User: An arginine on a strand of my target, a BFN domain-containing protein, sits among two glutamates and two isoleucines of my 70-residue minibinder.

The target sequence is: MDIEMELSRIVIQENTDQQIIVLKEKQGPRSFAIVIGMAEAYAIHQRLKGFIPPRPLTHDLVHNVIEDMGGQLERIVINDLRDHTFYARLVIRDRQGGLIEVDSRPSDAIALVAGNDRVPVFVAEHVLDEVS

The starting binder is: MKEISFTKYDPDFEGKAEEALEIFKEISPLLTKAYSSPDGPFKSKEEAEKKVKDQEEKILKGYKVIIYEI

Backbone model:
Amino acid sequence: MDIEMELSRIVIQENTDQQIIVLKEKQGPRSFAIVIGMAEAYAIHQRLKGFIPPRPLTHDLVHNVIEDMGGQLERIVINDLRDHTFYARLVIRDRQGGLIEVDSRPSDAIALVAGNDRVPVFVAEHVLDEVS
Amino acid sequence: MKEISFTKYDPDFEGKAEEALEIFKEISPLLTKAYSSPDGPFKSKEEAEKKVKDQEEKILKGYKVIIYEI
């Protein structure tokens, strides 16, 4: 069962190699933290600020590729935690109505959807149970 | 929604650092709690506690910090 989450906090410390995001249940009390890199944290921060760069950054480019190939990003799912590593899936609807799942780091998946409330974020319940 | 961003050169550094530390202390149990799970983000509780302490020290030393509450 997948549990809908929302990004609740981001902590960026420019002189470190590890930044923190916090996801919170939309309809519940559980939260957990994910440690991410500076590039992904910066991408999330920019999108939350509504900054539109004059040239597409990497996560903008990924979004453009998905759309230009006729896909629609429907949701992301943080679906597994193995060997101290979180795993995510991008769930994309193709032009024929089929679903394509693309492996992703949670940091990149969150950066793709930060500031866009039309693409929900989910966590598999077994992952949430393990970390919360 | 709410952003706290500062360095040691800010006119209100001490006030901003105190506010940032209060918010970070709400987050830090999530880091040490995640360790309690076998597959959490840290390999030991000691590693998680060290990360928390290092982050708190950097806040107090005025390293550039951005905390975003949504």
């Amino acid at each position: 069962m997948d549990i809908e989450m929302e990004l609740s906090r981001i902590v960026i410390q420019e002189n470190t190699d590890q930044q923190i995001i916090v996801l919170k249940e939309k309809q519940g009390p559980r939260s957990f933290a994910i440690v991410i890199g500076m590039a992904e944290a910066y991408a999330i921060h920019q999108r939350l600020k509504g900054f539109i760069p004059p040239r597409p950054l990497t996560h903008d480019l990924v979004h453009n590729v998905i759309e230009d190939m006729g896909g629609q990003l429907e949701r992301i799912v943080i679906n597994d935690l193995r060997d101290h590593t979180f795993y995510a899936r991008l769930v994309i609807r193709d032009r024929q109505g089929g679903l394509i799942e693309v492996d992703s780091r949670p940091s990149d998946a969150i950066a793709l959807v930060a500031g866009n409330d039309r693409v929900p974020v989910f966590v598999a319940e077994h992952v949430l149970d393990e970390v919360s | 929604m709410k952003e706290i961003s500062f360095t040691k050169y800010d006119p209100d550094f001490e006030g901003k650092a105190e506010e940032a530390l209060e918010i970070f202390k709400e987050i830090s149990p999530l880091l040490t709690k995640a360790y309690s799970s076998p597959d959490g983000p840290f390999k030991s509780k000691e590693e998680a506690e060290k990360k928390v302490k290092d982050q708190e020290e950097k806040i107090l030393k005025g390293y550039k910090v951005i905390i975003y509450e949504i």

How do they fit together?

Advisor: The binder's second strand pairs with the target's backbone from S8 to E14, while its first helix lies across the target's I20, V22, A33 and that arginine, R9. Every structure and effect described here comes from computational prediction rather than measurement.

User: What does K51N do in the binder's second helix?

Advisor: Predicted binding is about the same. The lysine rests against the target's Q18, and the asparagine hydrogen-bonds to it instead. The pose shifts, trading some contacts for others, and the starting sequence remains the working design.

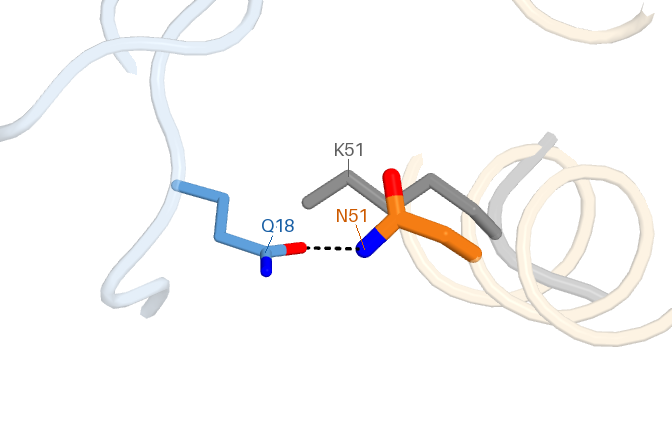
K51N beside the target's Q18, with the old side chain gray, the new one orange and target residues blue. Each close-up shows one of several predicted models, with close polar atoms joined by dashes; the discussion ignores those that don't recur across predictions.

User: And K58N, further along that helix?

Advisor: Computed binding goes up. The lysine lies against the target's Q13, whereas the asparagine hydrogen-bonds to N15, and the binder's Q55 gains a backbone hydrogen bond to Q13. A short amide seems to suit this polar patch. K58N joins the working design.

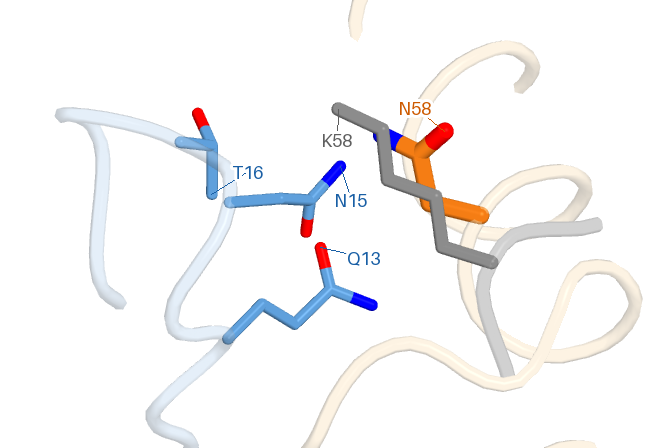
K58N with the target's Q13, N15 and T16.

User: What about I27Y in the first helix?

Advisor: The predicted effect is negative. Tyrosine keeps the isoleucine's contacts with the target's R9 and V22 and also reaches V11. The larger ring may fit less well between helix and sheet despite touching more, so isoleucine stays.

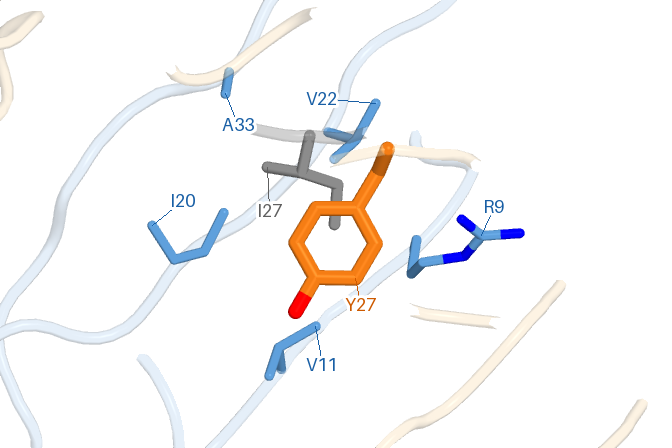
I27Y with the target's R9, V11, I20, V22 and A33.

User: How does L30K fare, one turn along?

Advisor: Predicted binding is weaker. Leucine covers the target's S31, F32 and A33; lysine adds a hydrogen bond to S31 but leaves A33. That bond probably does not repay putting a charge on a largely nonpolar surface.

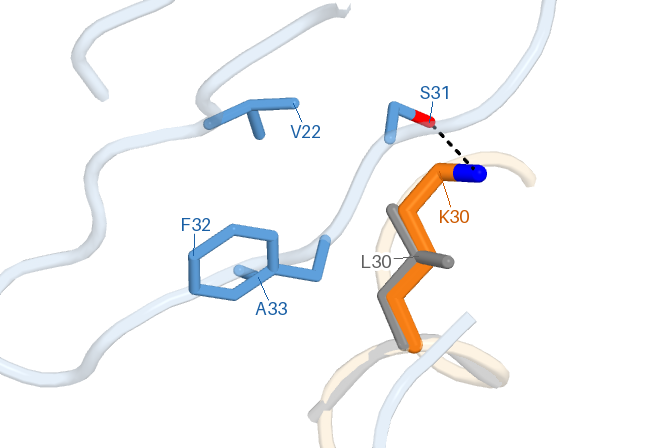
L30K with the target's V22, S31, F32 and A33.

User: What happens with D39N, in the loop between the helices?

Advisor: Computed binding goes up sharply. The aspartate sits near the target's D17, another negative charge. The asparagine settles against the target's L81 and R82, pairs its backbone with H84 and hydrogen-bonds to E130. Removing the charge plausibly lets the loop dock in these acidic surroundings. D39N is carried forward.

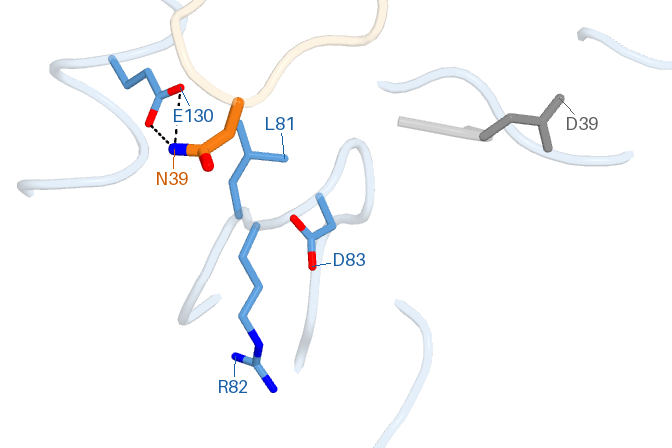
D39N, with the old binder laid onto the new pose, near the target's L81, R82, D83 and E130.

User: How about K51F in the second helix?

Advisor: It is predicted to be damaging. Lysine's hydrogen bond to the target's Q18 gives way to ring contacts with Q18, I20 and V35. Meanwhile the binder's F24 and L31 lose contact with the target's V11 and I20, respectively, so the ring may compete with the first helix for this surface.

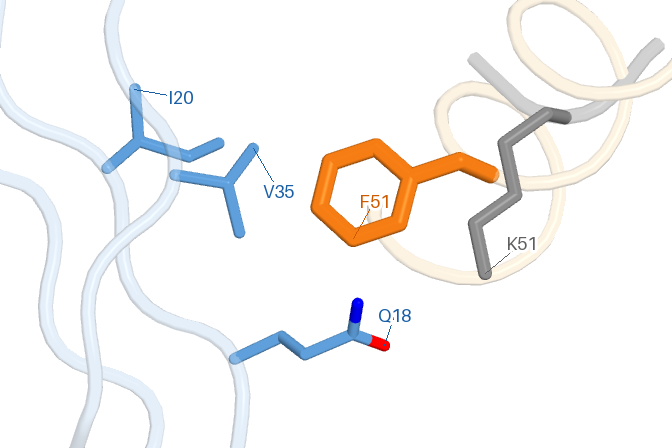
K51F with the target's Q18, I20 and V35.

User: And K64M, in the loop before the second strand?

Advisor: Predicted binding is much weaker. Both residues touch the target's E14 and pair with its backbone, so the local contacts do not explain the drop. Losing a positive charge near that glutamate may matter, although the starting design's salt bridge is already absent from the working design.

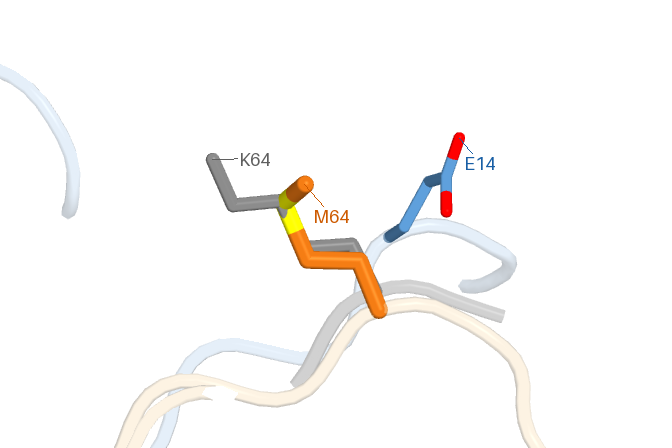
K64M beside the target's E14.

User: What does I66T/Y68V do in the second strand?

Advisor: The pair is predicted to be advantageous. Isoleucine's contact with the target's H45 disappears, as do tyrosine's with H45, L48 and K49, while backbone pairing with the target's I12 and I10 persists. Small, beta-branched residues favor strands and may ease that pairing, but neither mutation can be credited alone. Both enter the working design.

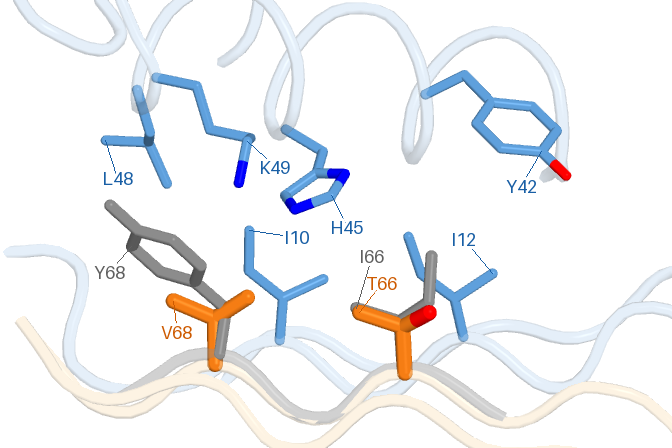
I66T/Y68V with the target's I10, I12, Y42, H45, L48 and K49.

User: What if that valine grows, with V68I?

Advisor: It is predicted to be tolerated, with no clear gain. Isoleucine keeps the backbone bond to the target's I10 and adds packing against I10 and H45. The extra contact appears to count for little, and valine stays.

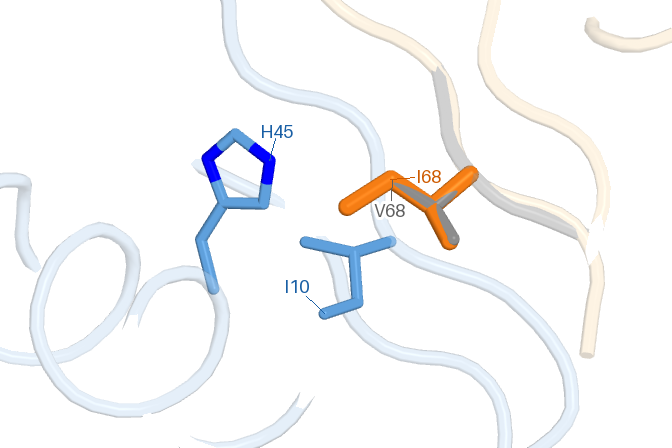
V68I with the target's I10 and H45.

User: What is the effect of Q55R in the second helix?

Advisor: Computed binding goes down. Arginine retains the backbone hydrogen bond to the target's Q13, adds bonds to Q13 and the Q18 backbone, and touches I20. However, the binder's K51 and N58 lose their bonds to Q18 and Q13, which suggests that the long side chain displaces useful neighbors.

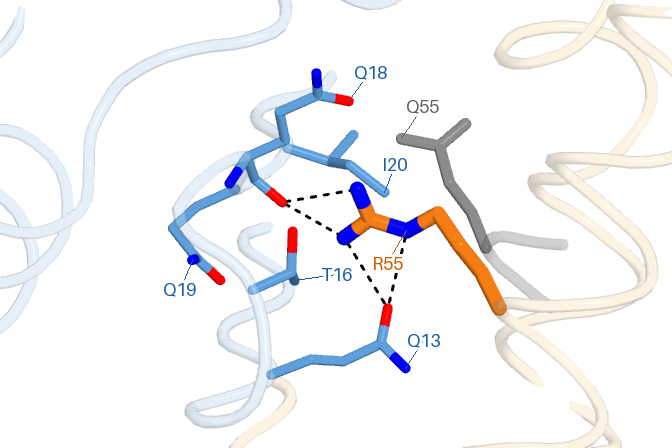
Q55R with the target's Q13, T16, Q18, Q19 and I20.

User: And I23W in the first helix?

Advisor: Predicted binding is essentially unchanged. Isoleucine's packing against the target's R9 is replaced by a backbone hydrogen bond to it. The binder's I67 now touches R9, perhaps compensating. The working design keeps isoleucine.

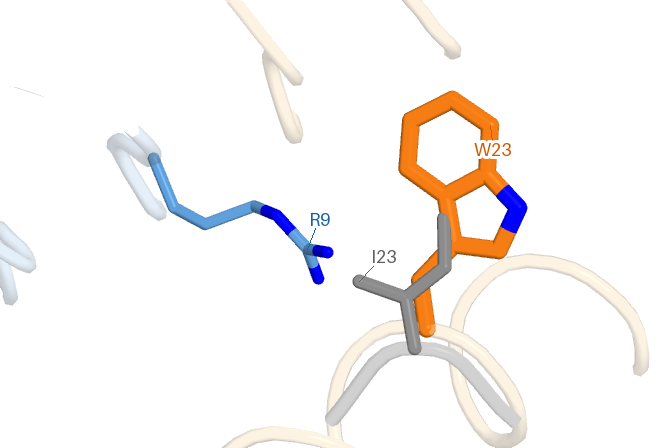
I23W beside the target's R9.

User: What about I27L in the same helix?

Advisor: The predicted effect is strongly negative. Leucine still touches the target's R9 but loses V22, and the binder's F24 and L31 come away from the target's I20 and A33. Since tyrosine also falls short here, isoleucine's particular shape probably helps seat the helix.

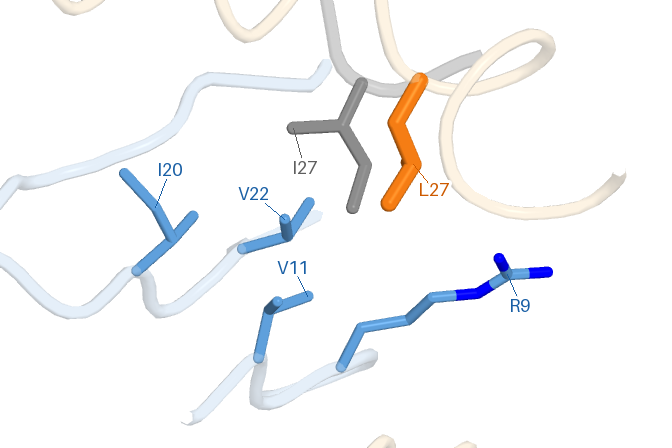
I27L with the target's R9, V11, I20 and V22.

User: How does Q55D turn out in the second helix?

Advisor: Computed binding goes down steeply. Aspartate hydrogen-bonds to the target's Q13, but the earlier backbone bond is gone, and the binder's F24 leaves the target's V11 and I20. Taken with the arginine step, this suggests that a neutral amide fits better than either charge.

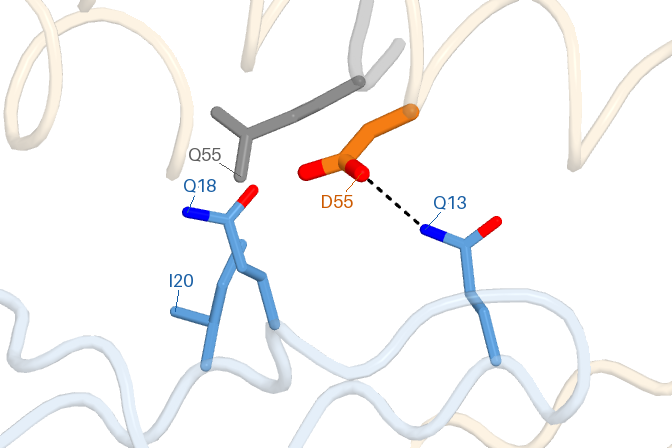
Q55D with the target's Q13, Q18 and I20.

User: What does K51F do now that the working design includes I66T/Y68V?

Advisor: Here it is predicted to be very damaging. The ring again swaps a hydrogen bond to the target's Q18 for contact with Q18, I20 and V35, and the binder's F24 again loses the target's V11. In both backgrounds, the added nonpolar contact seems to come at the first helix's expense.

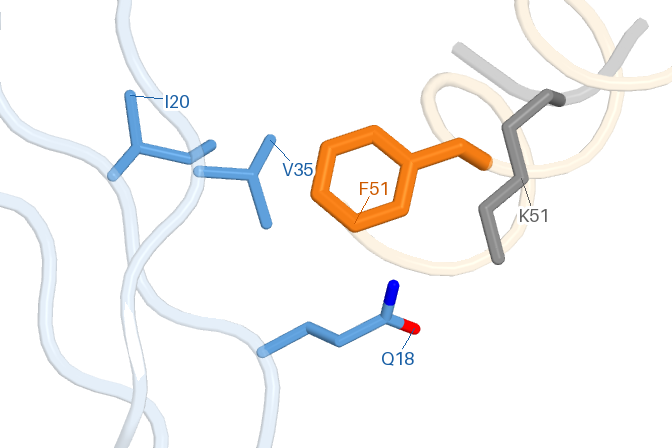
K51F near the target's Q18, I20 and V35.

User: And N58S in the same helix?

Advisor: Predicted binding becomes far weaker. By this step the asparagine hydrogen-bonds to both Q13 and N15 of the target, while serine only grazes them. Serine is probably too short to bridge the two, just as the original lysine may be too long.

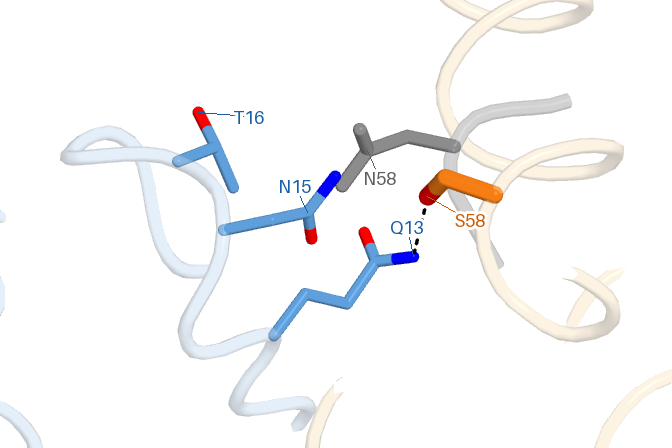
N58S with the target's Q13, N15 and T16.

User: What about L31S/N39L, in the first helix and the following loop?

Advisor: Together they have a large negative predicted effect. At binder position 31, leucine covers the target's I20 and A33, but serine scarcely reaches A33. At 39, leucine abandons the asparagine's network with the target's L81, R82, H84 and E130 and merely brushes Q18. The lost nonpolar packing, the lost hydrogen bonds or both could be responsible.

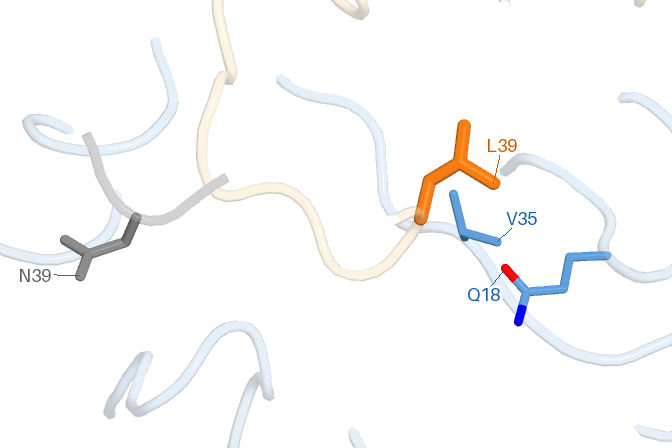
N39L, with the old binder laid onto the new pose, near the target's Q18 and V35.

User: How does P38E/V65L fare, in that loop and the second strand?

Advisor: Computed binding falls a long way. Proline rests on the target's E130; glutamate instead touches I36, forms a salt bridge with R105 and hydrogen-bonds to S107, but lies near the target's negative E40. At binder position 65, a faint contact with the target's I12 becomes packing against Q13. Relocating the loop may be the cost, though this step does not separate the two mutations.

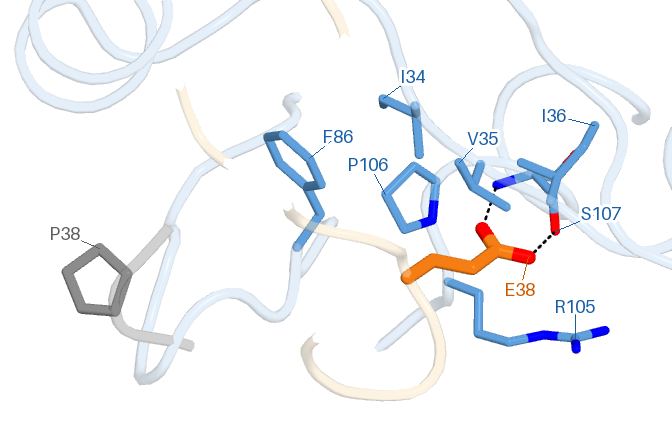
P38E, with the old binder laid onto the new pose, near target residues including I36, R105 and S107.

User: And E69R in the second strand?

Advisor: It is predicted to be highly damaging. Glutamate forms a salt bridge with the target's R9. Arginine still lies against R9 but puts two positive charges together, so attraction likely turns into repulsion.

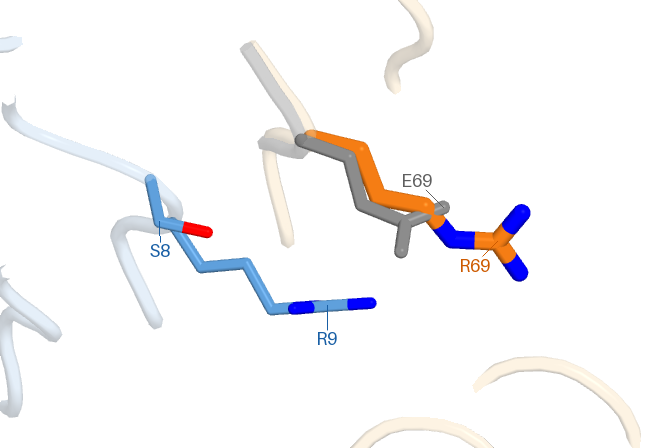
E69R with the target's S8 and R9.

User: Which design is best overall?

Advisor: It is the working design carrying D39N/K58N/I66T/Y68V, with much stronger predicted binding than the start and a confidently modelled interface.

Its sequence is: MKEISFTKYDPDFEGKAEEALEIFKEISPLLTKAYSSPNGPFKSKEEAEKKVKDQEENILKGYKVTIVEI

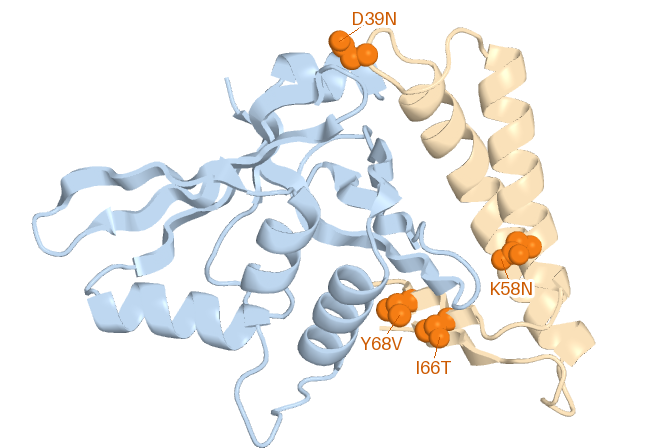
The whole final complex, with the target pale blue, the binder pale orange and side chains that differ from the start as orange spheres.

User: What does this target want from a binder?

Advisor: The predictions favor backbone pairing from binder positions 64, 66, 68 and 70 to the target's E14, I12, I10 and S8, with compact, beta-branched side chains at 66 and 68. They prefer complementary charges at either end: lysine at 64 near the target's E14, and glutamate at 69 against its R9.

On the first helix, they favor nonpolar side chains over the target's sheet, especially isoleucine at 27 against V22 and leucine at 30. Elsewhere they favor neutral amides: asparagine at 39 by the target's H84 and E130, glutamine at 55 by its Q13, and asparagine at 58 between its Q13 and N15.

They weigh against a charge at binder positions 30 or 55, an acid at 39, a positive charge at 69, and aromatic rings at 27 or 51. Extra contacts at one position tend not to improve predicted binding when neighboring residues lose theirs.